Researcher: What is the target?

Modeller: A transcriptional regulator from Paraburkholderia, or possibly one domain of it.

Researcher: Its sequence is: MQTGTPGKPTVLYEAAPGSEDRSSSAYPVFLLGLLATLRHRLDDAQFEDILTETGRRLARENGLPASSDFTSNLADAMAVVDALGAHTEAVPDGDAVMVRNYSCPVAGAVRESPCVCRALAAYFSEATGRPVTEHCLREGRLICQYRIAKA

The starting design, a 90-residue minibinder, is: SDDDEYLRDLAFINRYLAIRALIRAARRAGDRRLVRRLRRILRRQRRPYLRGNLDFRRILRALRRAVKDVDDPEVQRLYRRIYRKYRGAN

Computed backbone of the complex, before any changes:
Amino acid sequence: MQTGTPGKPTVLYEAAPGSEDRSSSAYPVFLLGLLATLRHRLDDAQFEDILTETGRRLARENGLPASSDFTSNLADAMAVVDALGAHTEAVPDGDAVMVRNYSCPVAGAVRESPCVCRALAAYFSEATGRPVTEHCLREGRLICQYRIAKA
Amino acid sequence: SDDDEYLRDLAFINRYLAIRALIRAARRAGDRRLVRRLRRILRRQRRPYLRGNLDFRRILRALRRAVKDVDDPEVQRLYRRIYRKYRGAN
């Protein structure tokens, strides 16, 4: 939990760094509108292709995979999303790894458009070279989950 | 066994991320010395992990020493969270 964000405004209404993002709630609204428009205008295959490419692009823009080692690649992939505000954990799930995110930085978008989880599944798949499926829980606390095949 | 190696890999990942979270907090605090010290601790974790000999209690002690005099609330909150989660993990 974080406090003390508000700066002391001056006559020029200047506050803490990043104050130009004070309407950051607008980005989820615009994102949801864009996704709804794309979903309406495209067929299922076209829409999924956009989600898949979006996730893969995020991995490549961060230089992932950076090695041939699965454990290192997964650690790096999780570190990227944690730097964006997530809190991820890798837990065992039979013969696979479940990556759980307990603090989704785009939770509003995920609750209203589950397709965002599919983009992140594609991100983890590109970053690790393994098949990934999304298993997000949305009924209570939002827990974004991605099951990554061990081999 | 393969199952034991797998669980060690997952533990390594989660502990690696915990230290990365501290590094991010140190960067936000502008504390370059702490960033360098935490990066050194992060690198030291890899060699014992690769040898199958990771003792995270040693890492926790190094983290405590690195942050004990740091006057930044976020760094202190993250360290306490890491400590509570992992103090009995071994």

Where is the site?

Modeller: It spans the target's helix from Thr71 to Ala83 and the strands and loop from Thr88 to Val97. The binder meets it mainly with its first helix. All structures and binding effects here are computed, not measured.

Researcher: What happens with tyrosine in place of the binder's Arg20 and glutamine in place of Arg46?

Modeller: That variant ranks worse than the start. Tyr20 rests on target Ala79, which arginine only grazed, but Gln46 gives up a faint contact with target Ser72. Binder Tyr16 also loses target Ala75 and Asp76, which may be the cost.

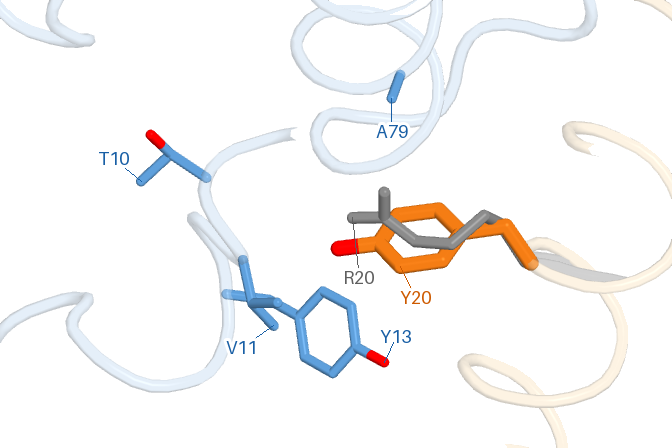
Tyrosine in place of Arg20 near target Ala79, with the old side chain gray, the new one orange and target residues blue. Each close-up shows one of several predicted models, with close polar atoms joined by dashes; the description keeps to bonds found in a majority of the models.

Researcher: And asparagine in place of Asp9, with phenylalanine in place of the binder's Tyr79?

Modeller: A predicted gain, making this the best design so far. Asn9 hydrogen-bonds to target Thr71 as aspartate did, and binder position 79 stays off the interface. Shedding a negative charge near an acidic surface might help, but neither mutation is isolated.

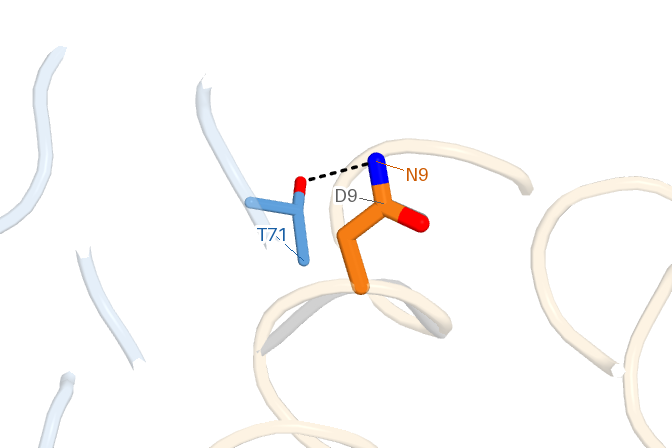
Asparagine in place of Asp9, beside target Thr71.

Researcher: Building on that, glutamate in place of Tyr16 and tyrosine in place of Leu17?

Modeller: Predicted binding is far weaker, with no reliable placement of the binder. Tyr16 covered target Ala75, and Leu17 lay against target Met78 and Ala79. Charge and extra bulk may both suit this nonpolar patch poorly.

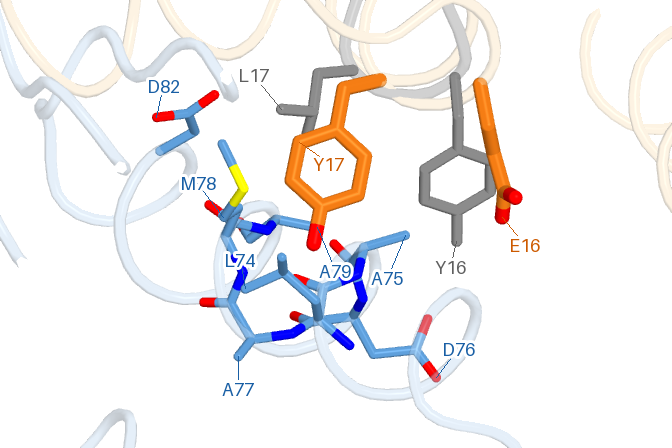
Glutamate in place of Tyr16 and tyrosine in place of Leu17, overlaid on the earlier pose near target Ala75, Met78 and Ala79.

Researcher: What about phenylalanine in place of both Leu10 and Tyr49?

Modeller: It ranks far worse. Phe10 keeps leucine's contacts with target Val91, Pro92 and Val97 and adds Ala90, so touching more need not mean fitting better. Binder position 49 makes no steady contact before or after.

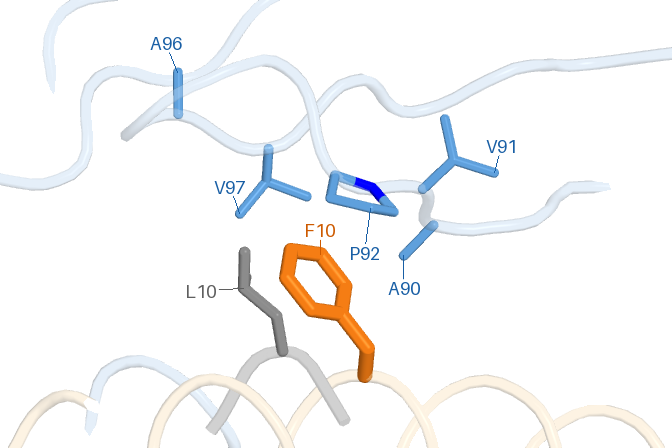
Phenylalanine in place of Leu10, among target Ala90, Val91, Pro92 and Val97.

Researcher: Glutamate in place of Asp4?

Modeller: Predicted binding is essentially unchanged, so Asp4 stays. Neither acidic side chain engages the target. Binder Tyr49 gains a hydrogen bond and packing with target Thr71, to no evident benefit.

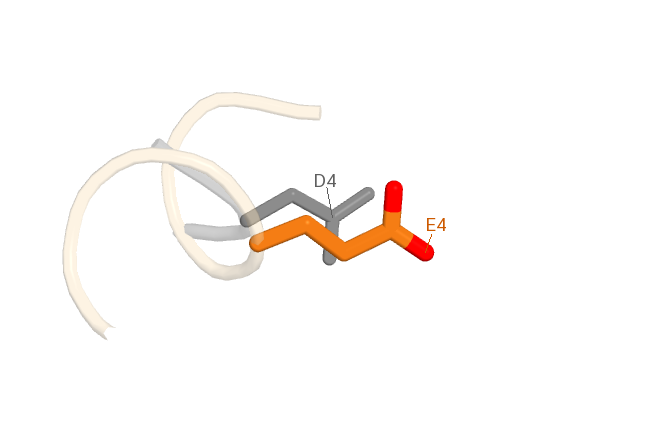
Glutamate in place of Asp4, with no target residue close enough to draw.

Researcher: Phenylalanine in place of Leu10, paired with methionine in place of Arg32?

Modeller: A large predicted loss. Phe10 again reaches target Ala90 as well as leucine's partners, while binder position 32 remains off the interface. Phe10 is common to both setbacks, suggesting its rigid ring fits these strands less well than leucine.

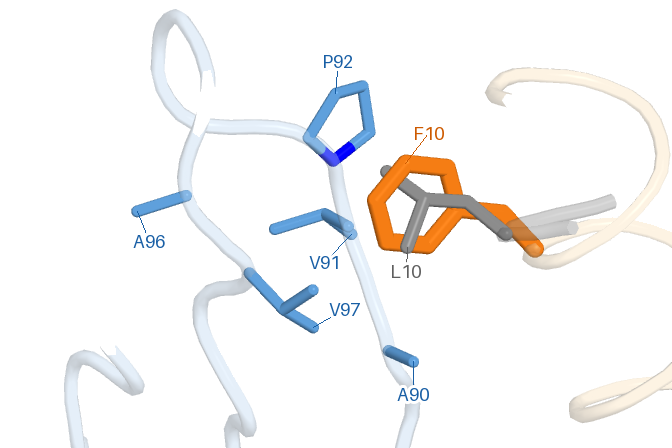
Phenylalanine in place of Leu10, near target Ala90, Pro92 and Val97.

Researcher: How about glutamine in place of Phe12 and leucine in place of Lys85?

Modeller: This is predicted to bind far worse, and its position is uncertain. Phe12 leaned on target Thr71, and Lys85 formed a salt bridge with target Glu89. Losing either the ring or the charge could matter.

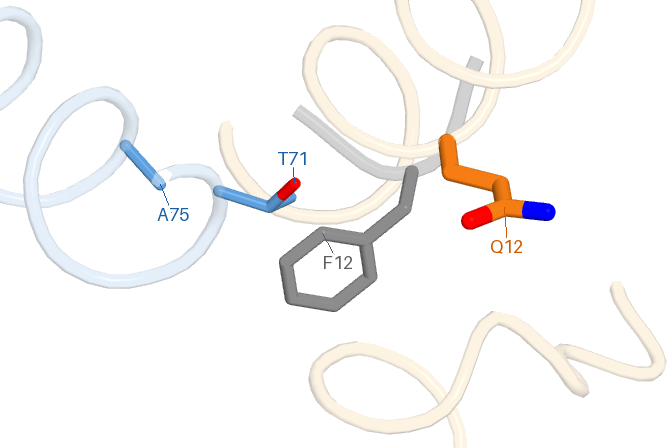
Glutamine in place of Phe12, overlaid on the earlier pose near target Thr71 and Ala75.

Researcher: Glutamine in place of Ile13 and isoleucine in place of Leu17?

Modeller: Predicted binding is much weaker, without a dependable pose. Ile13 nestled among target Thr71, Leu74, Ala75 and Met78, beside Leu17 on target Met78 and Ala79. Burying a polar amide in that largely hydrophobic spot is probably costly.

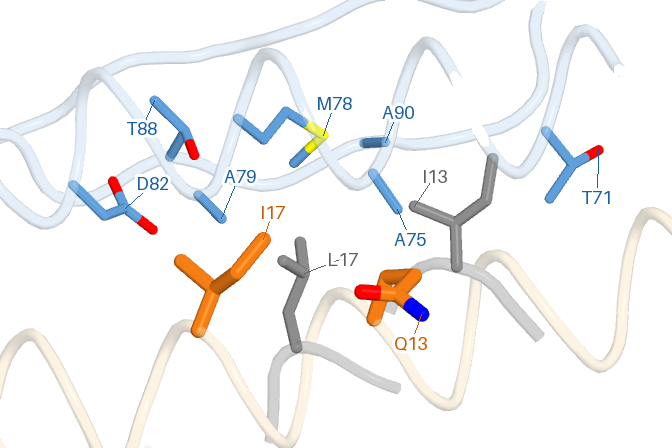
Glutamine in place of Ile13 and isoleucine in place of Leu17, near target Thr71, Ala75, Met78 and Ala79.

Researcher: Histidine in place of Gln45 and tryptophan in place of Tyr49?

Modeller: The variant ranks better and becomes the best design so far. Neither position, both in the binder's second helix, touches the target steadily before or after, so contacts don't explain the gain. Binder Lys85 even loses its salt bridge to target Glu89, which therefore looks dispensable.

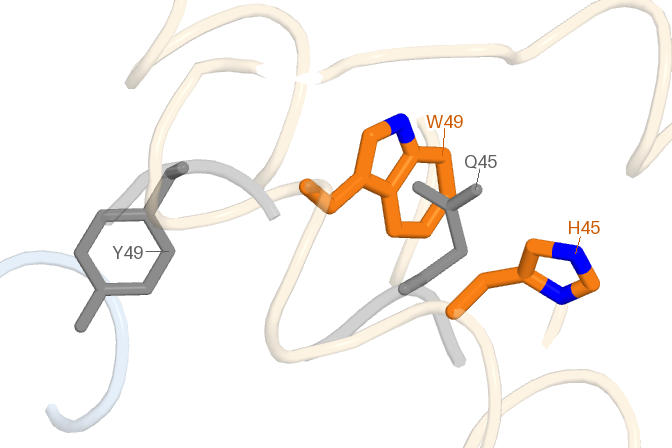
Histidine in place of Gln45 and tryptophan in place of Tyr49, with no target residue close enough to draw.

Researcher: From there, isoleucine in place of Leu17 alone?

Modeller: It ranks about the same, and Leu17 stays. Isoleucine, similar in size and hydrophobicity, keeps target Met78 and Ala79, though binder Leu10 slips off target Val91. That points to Gln13 as the trouble in the earlier pairing.

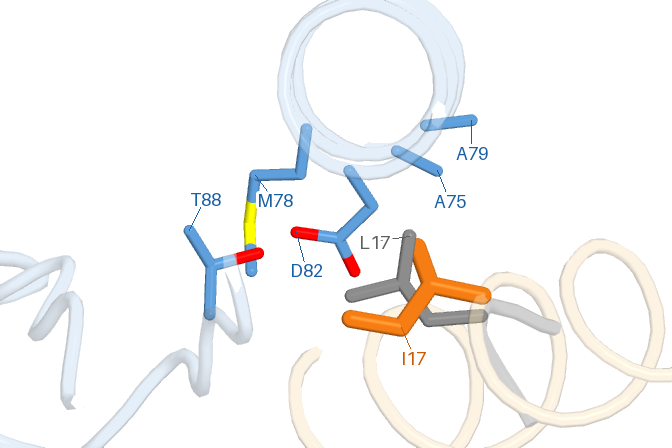
Isoleucine in place of Leu17, beside target Met78 and Ala79.

Researcher: Proline in place of Arg20 and tyrosine in place of Arg46?

Modeller: A large predicted loss. In the best design so far, Arg20 rests on target Ala79, while Arg46 hydrogen-bonds to target Ser72 and forms a salt bridge with target Asp76. These contacts vanish, the binder shifts, and its Leu10 leaves target Val91. Proline may also distort the first helix.

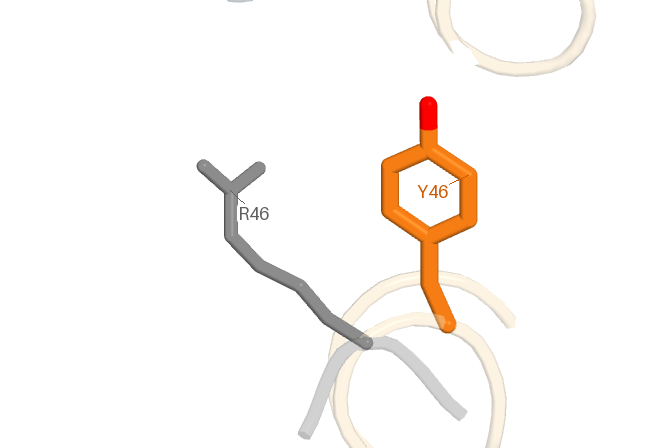
Tyrosine in place of Arg46, with no target residue close enough to draw.

Researcher: Histidine in place of Asn14 and lysine in place of Tyr16?

Modeller: That ranks far worse, and no convincing complex emerges. Asn14 hydrogen-bonded to the backbone of target Ala90, while Tyr16 covered target Ala75 and hydrogen-bonded to target Asp76. Histidine may miss the backbone geometry, and lysine lacks tyrosine's flat face.

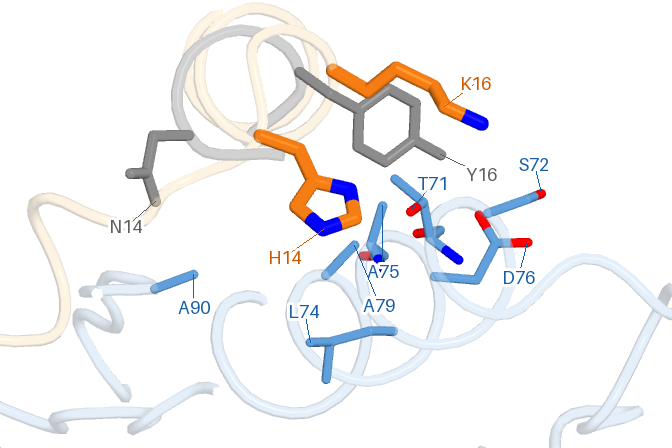
Histidine in place of Asn14 and lysine in place of Tyr16, overlaid on the earlier pose near target Ala75, Asp76 and Ala90.

Researcher: Glutamate in place of Arg20?

Modeller: It is predicted to bind better, and is now the best design so far. Glu20 only brushes target Ala79, and binder Tyr16 loses its hydrogen bond to target Asp76. The contacts don't account for the gain, though glutamate might steady the arginine-rich binder.

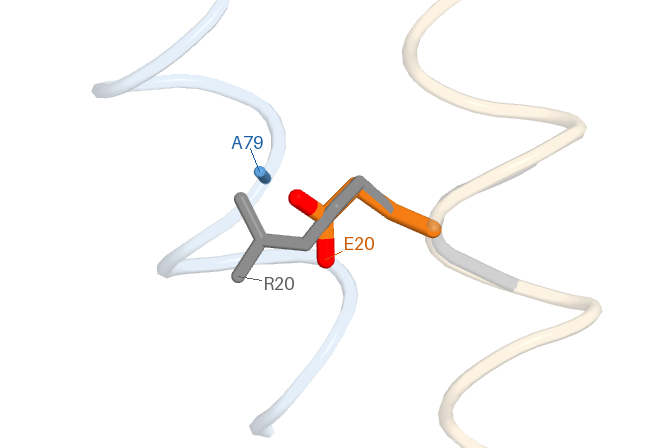
Glutamate in place of Arg20, near target Ala79.

Researcher: On that design, histidine in place of Asn14 and lysine in place of Leu17?

Modeller: Predicted binding is far weaker, with no settled pose. Asn14's bond to the target's Ala90 backbone is again at stake, and lysine brings charge where leucine covered target Met78 and Ala79. Either could be responsible.

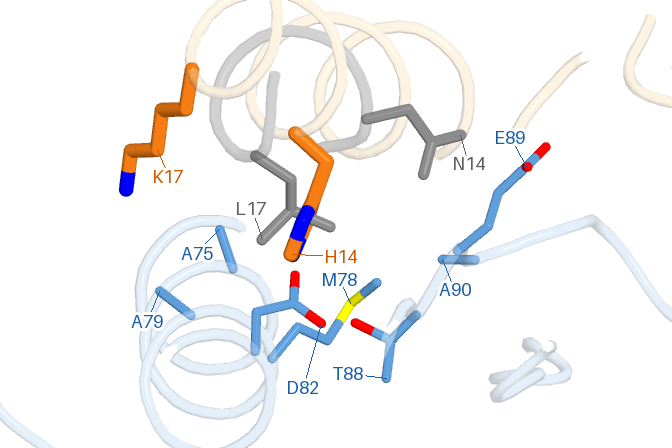
Histidine in place of Asn14 and lysine in place of Leu17, near target Met78, Ala79 and Ala90.

Researcher: Alanine in place of Leu17 and lysine in place of Arg24?

Modeller: The variant ranks much worse and cannot be placed reliably. Alanine is probably too short to cover target Met78 and Ala79 as leucine did. Lysine keeps the charge but may not reproduce arginine's fit against target Asp82 and Ala83.

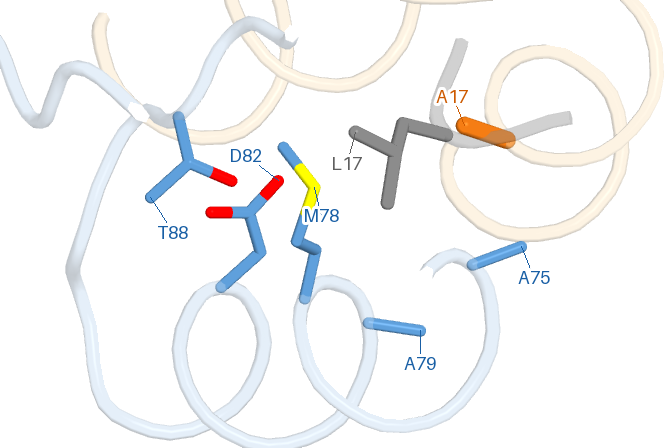
Alanine in place of Leu17, overlaid on the earlier pose near target Met78 and Ala79.

Researcher: Tyrosine in place of Phe12 and histidine in place of Ile13?

Modeller: A large predicted loss, with the binding mode unresolved. Tyrosine only adds a hydroxyl to the ring that met target Thr71. Histidine seems the likelier cause, putting a polar ring where isoleucine fitted among target Thr71, Leu74, Ala75, Met78 and Ala90.

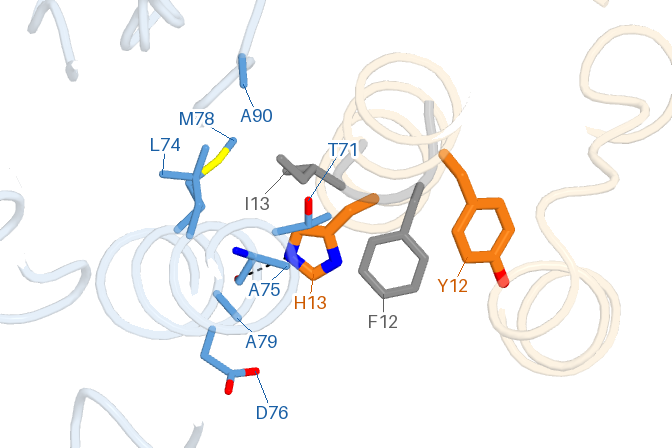
Tyrosine in place of Phe12 and histidine in place of Ile13, near target Thr71, Leu74, Ala75 and Met78.

Researcher: Aspartate in place of Asn14 and phenylalanine in place of Tyr16?

Modeller: It is predicted to bind far worse, with no trustworthy pose. Phenylalanine retains the ring that covered target Ala75, so suspicion falls on aspartate. Unlike asparagine, its side chain cannot donate a hydrogen bond to the target's Ala90 backbone, and target Glu89 may repel it.

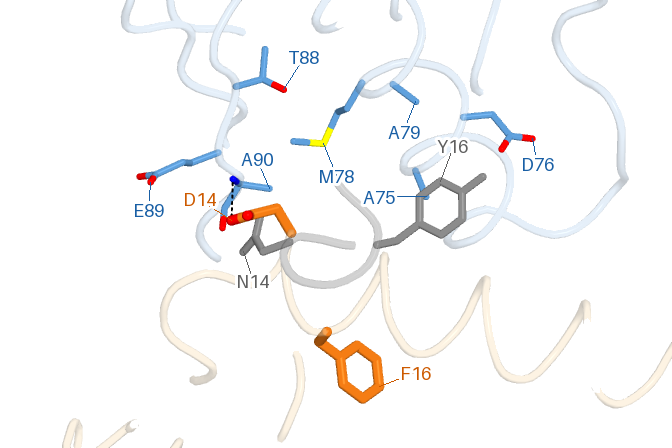
Aspartate in place of Asn14 and phenylalanine in place of Tyr16, near target Ala75, Glu89 and Ala90.

Researcher: Which design is best overall?

Modeller: The one carrying Asn9, Glu20, His45, Trp49 and Phe79. It ranks far better than the start, and its interface is predicted with confidence.

Its sequence is: SDDDEYLRNLAFINRYLAIEALIRAARRAGDRRLVRRLRRILRRHRRPWLRGNLDFRRILRALRRAVKDVDDPEVQRLFRRIYRKYRGAN

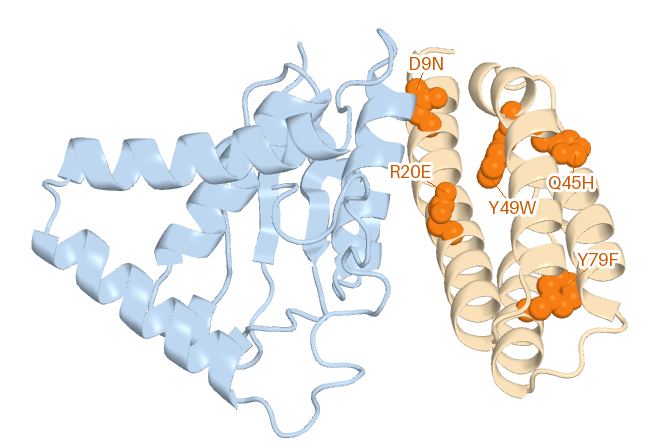
The final complex, with the target pale blue, the binder pale orange and side chains that differ from the start as orange spheres.

Researcher: So what does this target want from a binder?

Modeller: The predictions favor a helix with aliphatic side chains at its centre: Leu10 against target Pro92 and Val97, Ile13 against target Leu74, Ala75 and Met78, and leucine or isoleucine at 17 against target Met78 and Ala79. Binder rings flank these, with Tyr6 on target Pro92, Phe12 on target Thr71 and Tyr16 on target Ala75.

The favored design adds hydrogen bonds from Asn9 to target Thr71 and Asn14 to the target's Ala90 backbone. Its Arg24 meets target Asp82, and its Arg46 engages target Ser72 and Asp76. At the binder's edge, glutamate is preferred to arginine at 20.

The predictions discourage phenylalanine at binder position 10, polar residues at 13, charge at 16 or 17, a much larger or smaller residue at 17, replacing Asn14, and proline at 20. Those warnings come from paired mutations, so each remains an inference.